Substitutions in an antibody Fv against a DUF1059 domain-containing protein

The target is a bacterial DUF1059 domain-containing protein: MNTAFSYACKDCEGMEACPGKVIAATKDEVWKLMELHAVVAHGEDPSSWDADTRAYLGTLIKPA

The starting Fv, with heavy (HC) and light (LC) chains each numbered sequentially: VH: QVQLVQSGAEVKKPGASVKVSCKAFGYGNTKHPMHWVRQAPGQGLEWVGWILRDEDDTRYAQKFQGRVTMTRDTSISTAYMELSRLRSDDTAVYYCARFRPGRRGGYEAYWGQGTMVTVSS VL: DIQMTQSPSSVSASVGDRVTIACQASQSIDSNLNWYQQRPGKAPQLLIYKASNLESGVPSRFSGSGSGTDFTLTINSLQPEDFATYYCQQDKYSPLTFGGGTKLEIK

Structure prediction before any mutation:
């Protein structure tokens, strides 16, 4: 069985009210879905995320 | 709200090591990186590296690779930077810094008061 | 690594003057550019983040502009407390990199 990976938006500081969650087979796929969720759900521009933000978000990706 | 308090000044001889501590107050979630930046007398700011979660989640500037080790003890909210095989050009003020950028705008930058490390023969 | 070129390295000015400081990145960093003020013997203090946003408590005489590779810090109507060293810093990419600094001195 391959282990999936997940990101829950509520785990991100400042996003506790968001119920969004993404699950994918690889961390790279989770990143793509996380960025898309940020655009669609929150109106963010992930291209503007700084290096510290990306490092922090990476810590929130966990085995599903 | 967040305050970073560093250990006191150090005087070392060439070849020795120094370990600087940085204790964080006020902000309990430490998943954001702790950065270390140094400034030689009369010079600009130079990034030394960062630690994310633990010693397995570090990145060092190339010139410090092999001489610097960054660690943290989350039980006392303290990060450490150890620099070994000191030479006179390592004389500098060493700062810890934490940045808390907001995904939805906003940004916070917290700097320690600095630790002077003097390396002289 | 992203090289940050800051100019001028020093400037002499009088109280009431308008000063501009430039910062250029070796490749696009979008708007991920911060400006810091550093007084002698003190840690840097954030003035402007994301190129143009004033940090809380920073006087409105400070402003920042630019995106991509070219950025400017402007100080209108200099005050005695503004004589310090100013650094730009990019946070788009790791390692974080700083400009060489601009020392603002009283004329």
């Amino acid at each position: 069985m391959n282990t999936a990976f997940s990101y829950a938006c509520k785990d991100c500081e400042g996003m506790e009210a968001c119920p969004g969650k993404v699950i994918a087979a690889t961390k790279d796929e989770v990143w793509k879905l996380m960025e898309l969720h940020a655009v669609v759900a929150h109106g963010e521009d992930p291209s503007s995320w700084d290096a510290d933000t990306r490092a922090y978000l990476g810590t929130l990706i966990k085995p599903a | 709200q967040v305050q970073l308090v560093q250990s006191g000044a150090e005087v070392k001889k060439p070849g020795a090591s120094v370990k600087v501590s940085c204790k964080a107050f006020g902000y309990g979630n430490t998943k954001h990186p702790m950065h270390w930046v140094r400034q030689a007398p009369g010079q600009g700011l130079e990034w030394v590296g960062w630690i994310l979660r633990d010693e397995d989640d570090t990145r060092y500037a190339q010139k410090f690779q092999g001489r610097v080790t960054m660690t943290r003890d989350t039980s006392i909210s303290t990060a450490y930077m150890e620099l070994s095989r000191l030479r006179s050009d390592d004389t500098a003020v060493y700062y810890c810094a934490r940045f808390r950028p907001g995904r939805r705008g906003g940004y916070e930058a917290y700097w320690g008061q600095g630790t002077m490390v003097t390396v002289s023969s | 690594d992203i090289q940050m070129t800051q100019s001028p390295s020093s400037v002499s000015a009088s109280v009431g003057d308008r000063v501009t400081i430039a910062c250029q990145a070796s490749q696009s960093i979008d708007s991920n550019l911060n400006w810091y003020q550093q007084r002698p013997g003190k840690a840097p203090q954030l003035l402007i983040y994301k190129a143009s946003n004033l940090e809380s408590g920073v006087p409105s005489r400070f402003s920042g502009s630019g995106s991509g590779t070219d950025f400017t810090l402007t100080i209108n109507s200099l005050q005695p407390e503004d004589f310090a060293t100013y650094y730009c810093q990019q946070d788009k990419y790791s390692p974080l990199t700083f400009g060489g600094g601009t020392k603002l001195e009283i004329k």

All structures and outcomes here come from computed predictions, not from measurements of binding.

The first variant combines HC L52N, P101I and G102P, and predicted affinity rises. HC N52 gives up target T59 but hydrogen-bonds to the backbone of target A55. HC I101 trades packing on target D52 for a backbone hydrogen bond to target T53, while HC position 102 still makes no lasting contact. No single substitution can be credited, and all three enter the parent sequence.

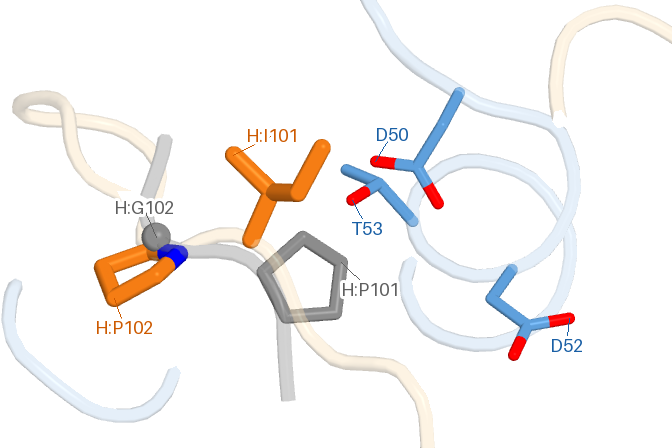
HC P101I and G102P, with old side chains gray, new ones orange, and target D50, D52 and T53 blue. Throughout, dashed lines are the polar contacts of just the one model drawn; a bond that most other predictions lack is treated as absent in the text.

HC H32L weakens the modelled interaction. Leucine still lies against target Y56 but cannot form histidine's hydrogen bond to target E13. Although HC Y27 picks up that glutamate, the result suggests that a polar group is useful at HC position 32.

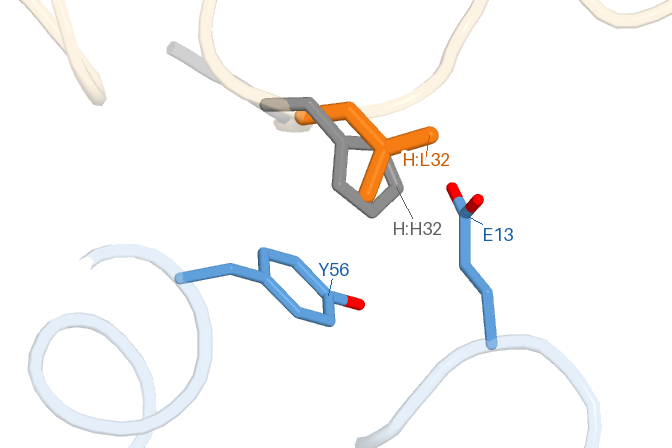
HC H32L beside target E13 and Y56.

With HC R53I and R100L, predicted affinity falls sharply, and the Fv cannot be placed reliably. In the parent sequence, HC R53 rests on target T59 and HC R100 forms a salt bridge with target E13. Removing positive charges beside an acidic surface is a plausible cause.

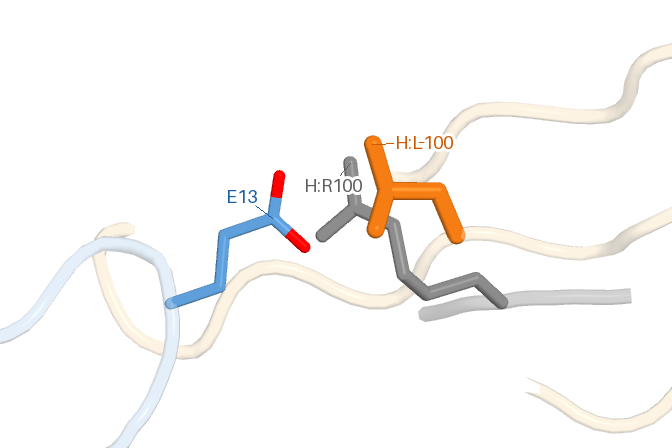
HC R100L with target E13.

Pairing HC W50Y with N52Y makes the modelled interaction much weaker. Both original residues touch target A55, and the variant yields no dependable binding geometry. The tyrosines may fit poorly against this helix, but their effects cannot be separated.

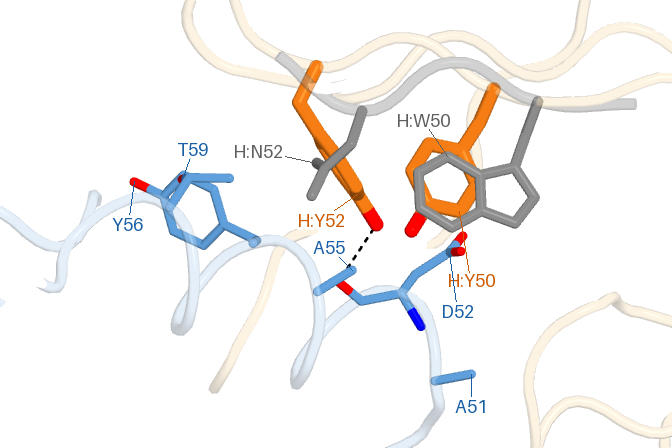
HC W50Y and N52Y near target A51, D52, A55, Y56 and T59.

HC N52L together with LC D91R raises predicted affinity. The restored leucine again reaches target T59. LC R91 keeps the backbone hydrogen bond to target A51 and replaces a negative charge close to target D50 with salt bridges to target D50 and D52. Turning repulsion into attraction is the likeliest explanation, though it is not tested alone. Both substitutions are carried forward.

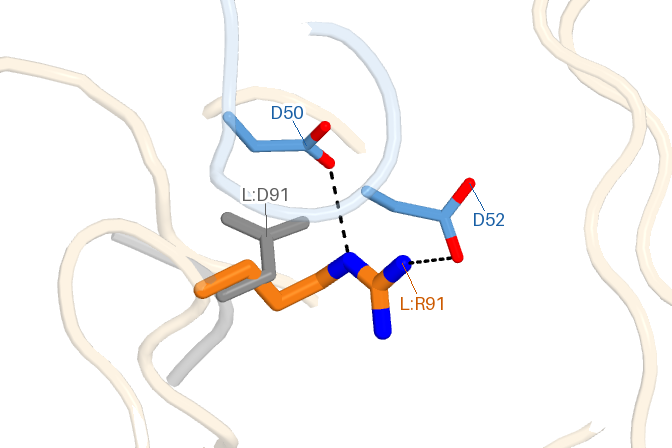
LC D91R with target D50 and D52.

A variant bearing HC I101L, LC D30L and LC N32G leaves predicted affinity about level. HC L101 leaves target D52 and only grazes target T53, LC L30 keeps the contact with target S47, and LC G32 loses hydrogen bonds to the backbone of target S47 and D50. New contacts, including a hydrogen bond from HC T30 to target E13, may compensate. The parent sequence stands.

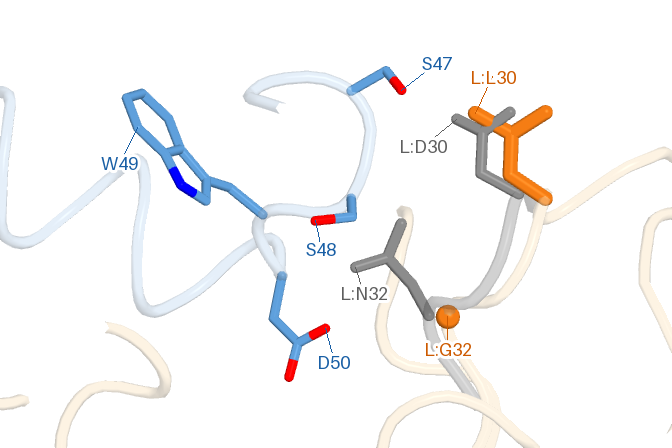
LC D30L and N32G alongside target S47, S48, W49 and D50.

HC I101D, made alone, strengthens the modelled interaction. Where isoleucine leans on target D52, aspartate hydrogen-bonds to target T53 and the backbone of target D50. These bonds appear to outweigh the cost of approaching that residue's negative charge. The substitution joins the parent sequence.

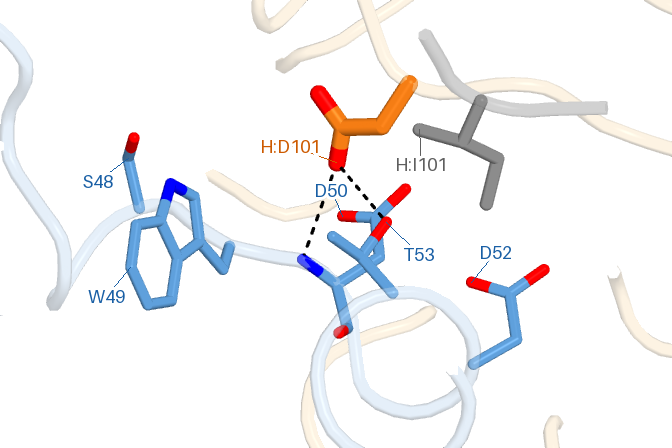
HC I101D near target D50, D52 and T53.

Predicted affinity drops steeply with HC W50K. Lysine gains a salt bridge to target D52 but loses tryptophan's packing across target A51, D52 and A55. A broad ring covering the small alanine side chains seems to matter more here than an added charge pair.

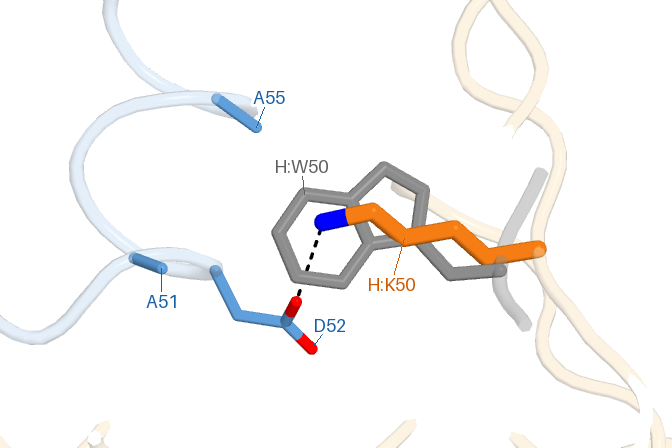
HC W50K with target A51, D52 and A55.

HC D101I with E108R has little net effect on the modelled interaction and is not retained. Isoleucine gives up the aspartate's hydrogen bonds, and neither residue at HC position 108 touches the target consistently. Because aspartate outranks isoleucine when compared alone, the arginine probably offsets a loss, perhaps through longer-range attraction to the acidic target.

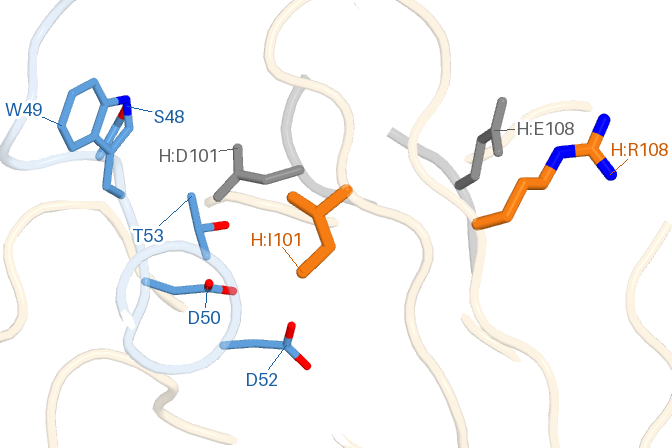
HC D101I and E108R, shown with target D50, D52 and T53.

When HC L52Y and D101R are combined, predicted affinity falls. Tyrosine keeps target A55 but loses target T59, and arginine merely brushes target T53, without the aspartate's hydrogen bonds. Either loss could account for the decline.

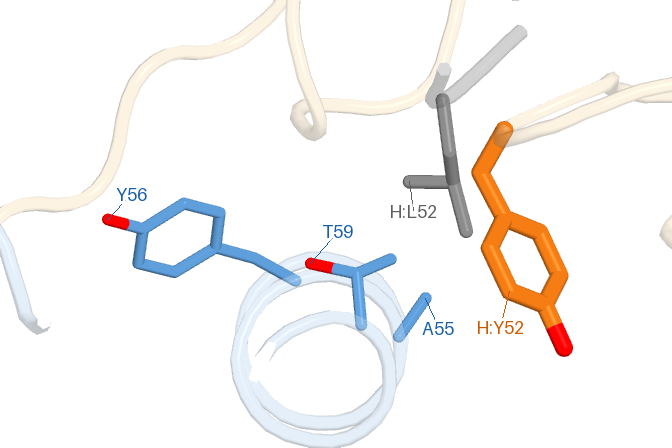
HC L52Y beside target A55, Y56 and T59.

The modelled interaction is essentially unchanged by HC H32Y with LC K92S, and neither is kept. Tyrosine loses the hydrogen bond to target E13 but sits against target D52 and Y56. Serine drops lysine's hydrogen bond to the backbone of target S47. Neither bond therefore seems indispensable.

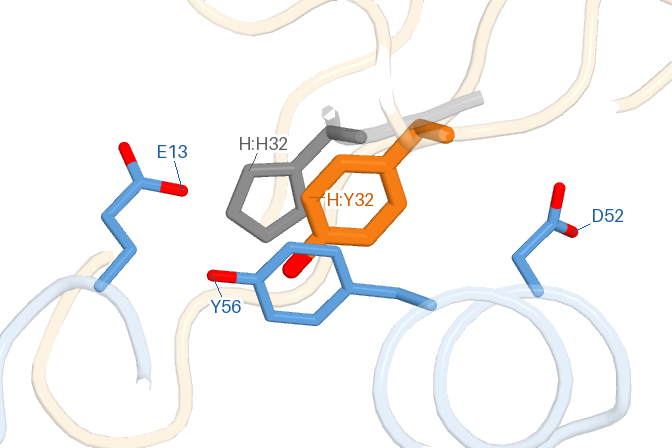
HC H32Y with target E13, D52 and Y56.

HC H35R, F99N and R103Q together lower predicted affinity greatly, and the Fv shifts on the target. HC R103 hydrogen-bonds to target Y7, forms a salt bridge with target E44 and lies along target C12, M15 and L57, whereas glutamine retains only the methionine contact. HC R35 makes a salt bridge with target D52 in place of histidine's hydrogen bond and packing, and HC position 99 stays marginal. Losing the HC R103 network probably contributes, but the other substitutions may as well.

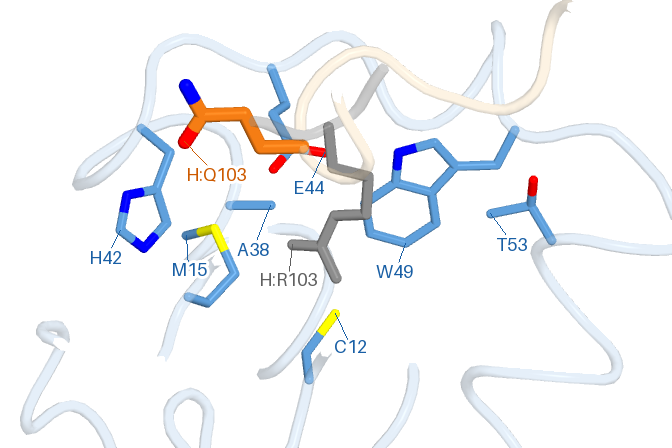
HC R103Q among target C12, M15, H42 and E44.

With HC N29F and LC R91S, the modelled interaction becomes far weaker and no reliable complex emerges. HC N29 hardly reaches target E13 in the parent sequence, whereas LC R91 bridges target D50 and D52. Loss of the arginine is the more evident cause, though a poorly accommodated phenylalanine cannot be excluded.

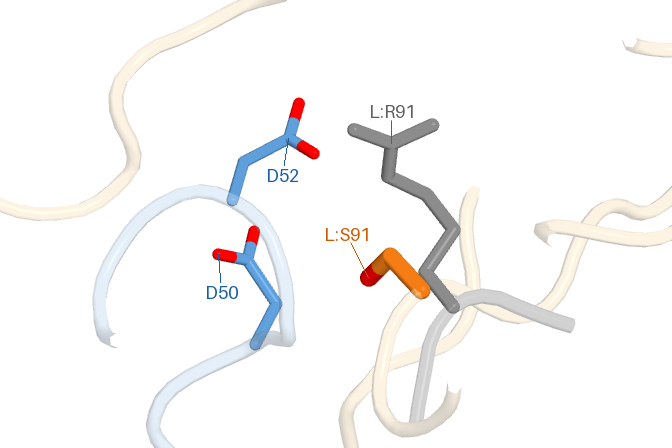
LC R91S with target D50 and D52.

HC F99Y with E108R increases predicted affinity, and both pass into the parent sequence. Their direct contacts do not explain the gain: tyrosine, like phenylalanine, only skims target D52, and the arginine has no stable partner on the target. Elsewhere, HC H32 moves its hydrogen bond from target E13 to D52. A more favorable overall charge or a small loop adjustment may be responsible.

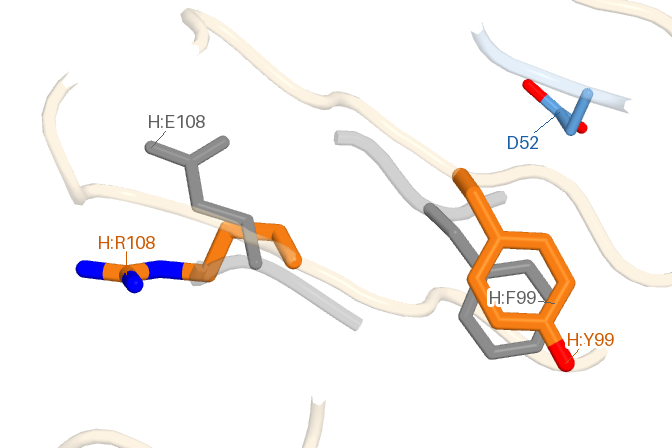
HC F99Y and E108R, shown with target D52.

A large fall in predicted affinity follows HC W50I and R103Y, along with a shift in binding position. Isoleucine loses nearly all of tryptophan's helix contact. Tyrosine preserves the hydrogen bond to target Y7 and much of the surrounding packing, but cannot form the salt bridge to target E44. Both losses may contribute.

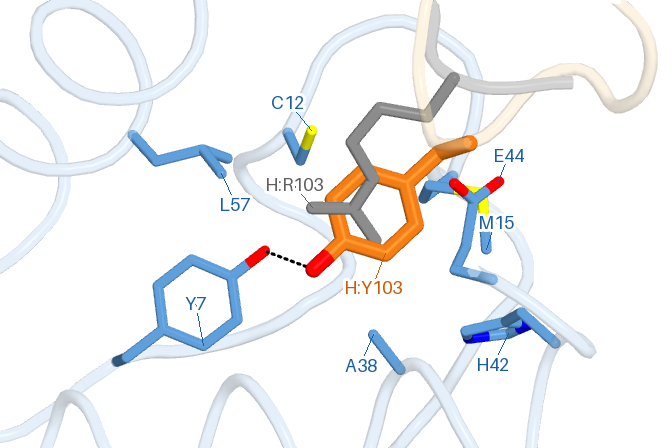
HC R103Y among target Y7, C12, M15, H42 and E44.

Combining HC L52Y with LC R91S weakens the modelled interaction severely, leaving no trustworthy placement of the Fv. The variant replaces the leucine on target A55 and T59 and removes the charge that pairs with target D50 and D52. Each substitution also appears in an earlier unfavorable combination, so both are suspect.

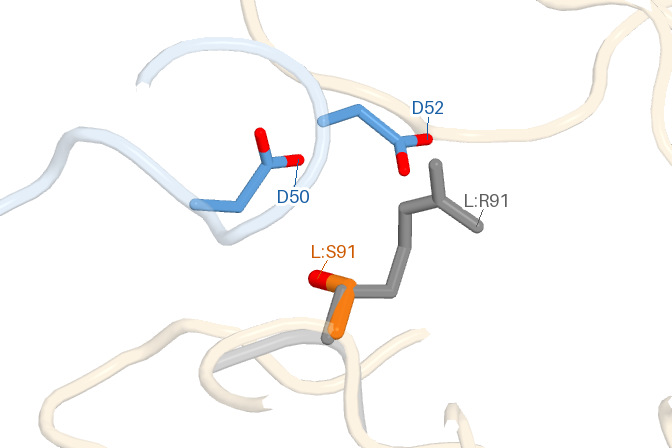
LC R91S beside target D50 and D52.

The best design carries HC F99Y, P101D, G102P and E108R and LC D91R relative to the start. Its predicted affinity is far higher, and its interface is modelled with confidence.

Its sequence is: VH: QVQLVQSGAEVKKPGASVKVSCKAFGYGNTKHPMHWVRQAPGQGLEWVGWILRDEDDTRYAQKFQGRVTMTRDTSISTAYMELSRLRSDDTAVYYCARYRDPRRGGYRAYWGQGTMVTVSS VL: DIQMTQSPSSVSASVGDRVTIACQASQSIDSNLNWYQQRPGKAPQLLIYKASNLESGVPSRFSGSGSGTDFTLTINSLQPEDFATYYCQQRKYSPLTFGGGTKLEIK

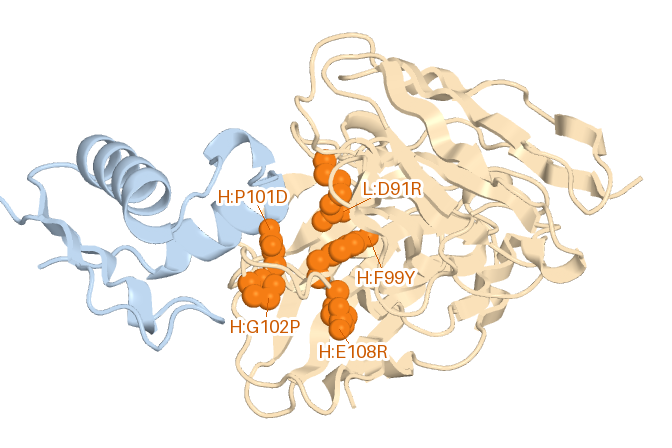
The final complex, with the target pale blue, the binder pale orange and side chains that differ from the start as orange spheres.

The predictions favor a binder that meets this target's acidic residues with well-placed arginines: LC R91 at target D50 and D52, HC R100 at target E13, and HC R103 at target E44, where it also reaches target Y7, C12 and M15. Along the target helix bearing A51, A55 and T59, they favor the broad ring of HC W50 beside a leucine at HC position 52. Polar side chains complete the interface, with HC D101 bonding to target T53, HC H35 to target D52, and a polar ring at HC position 32 lying on target Y56. HC Y99 and R108 are favored as a pair despite little direct contact.

The changes to avoid are smaller side chains at HC position 50, leucine at HC position 32, tyrosine at HC position 52, aspartate or serine at LC position 91, and loss of the interface arginines. Only the preferences at HC positions 32, 50 and 101 have support from single substitutions, and the rest are inferred from contacts and combined changes. Positive charge is not predicted to help where it displaces close packing or well-placed hydrogen bonds.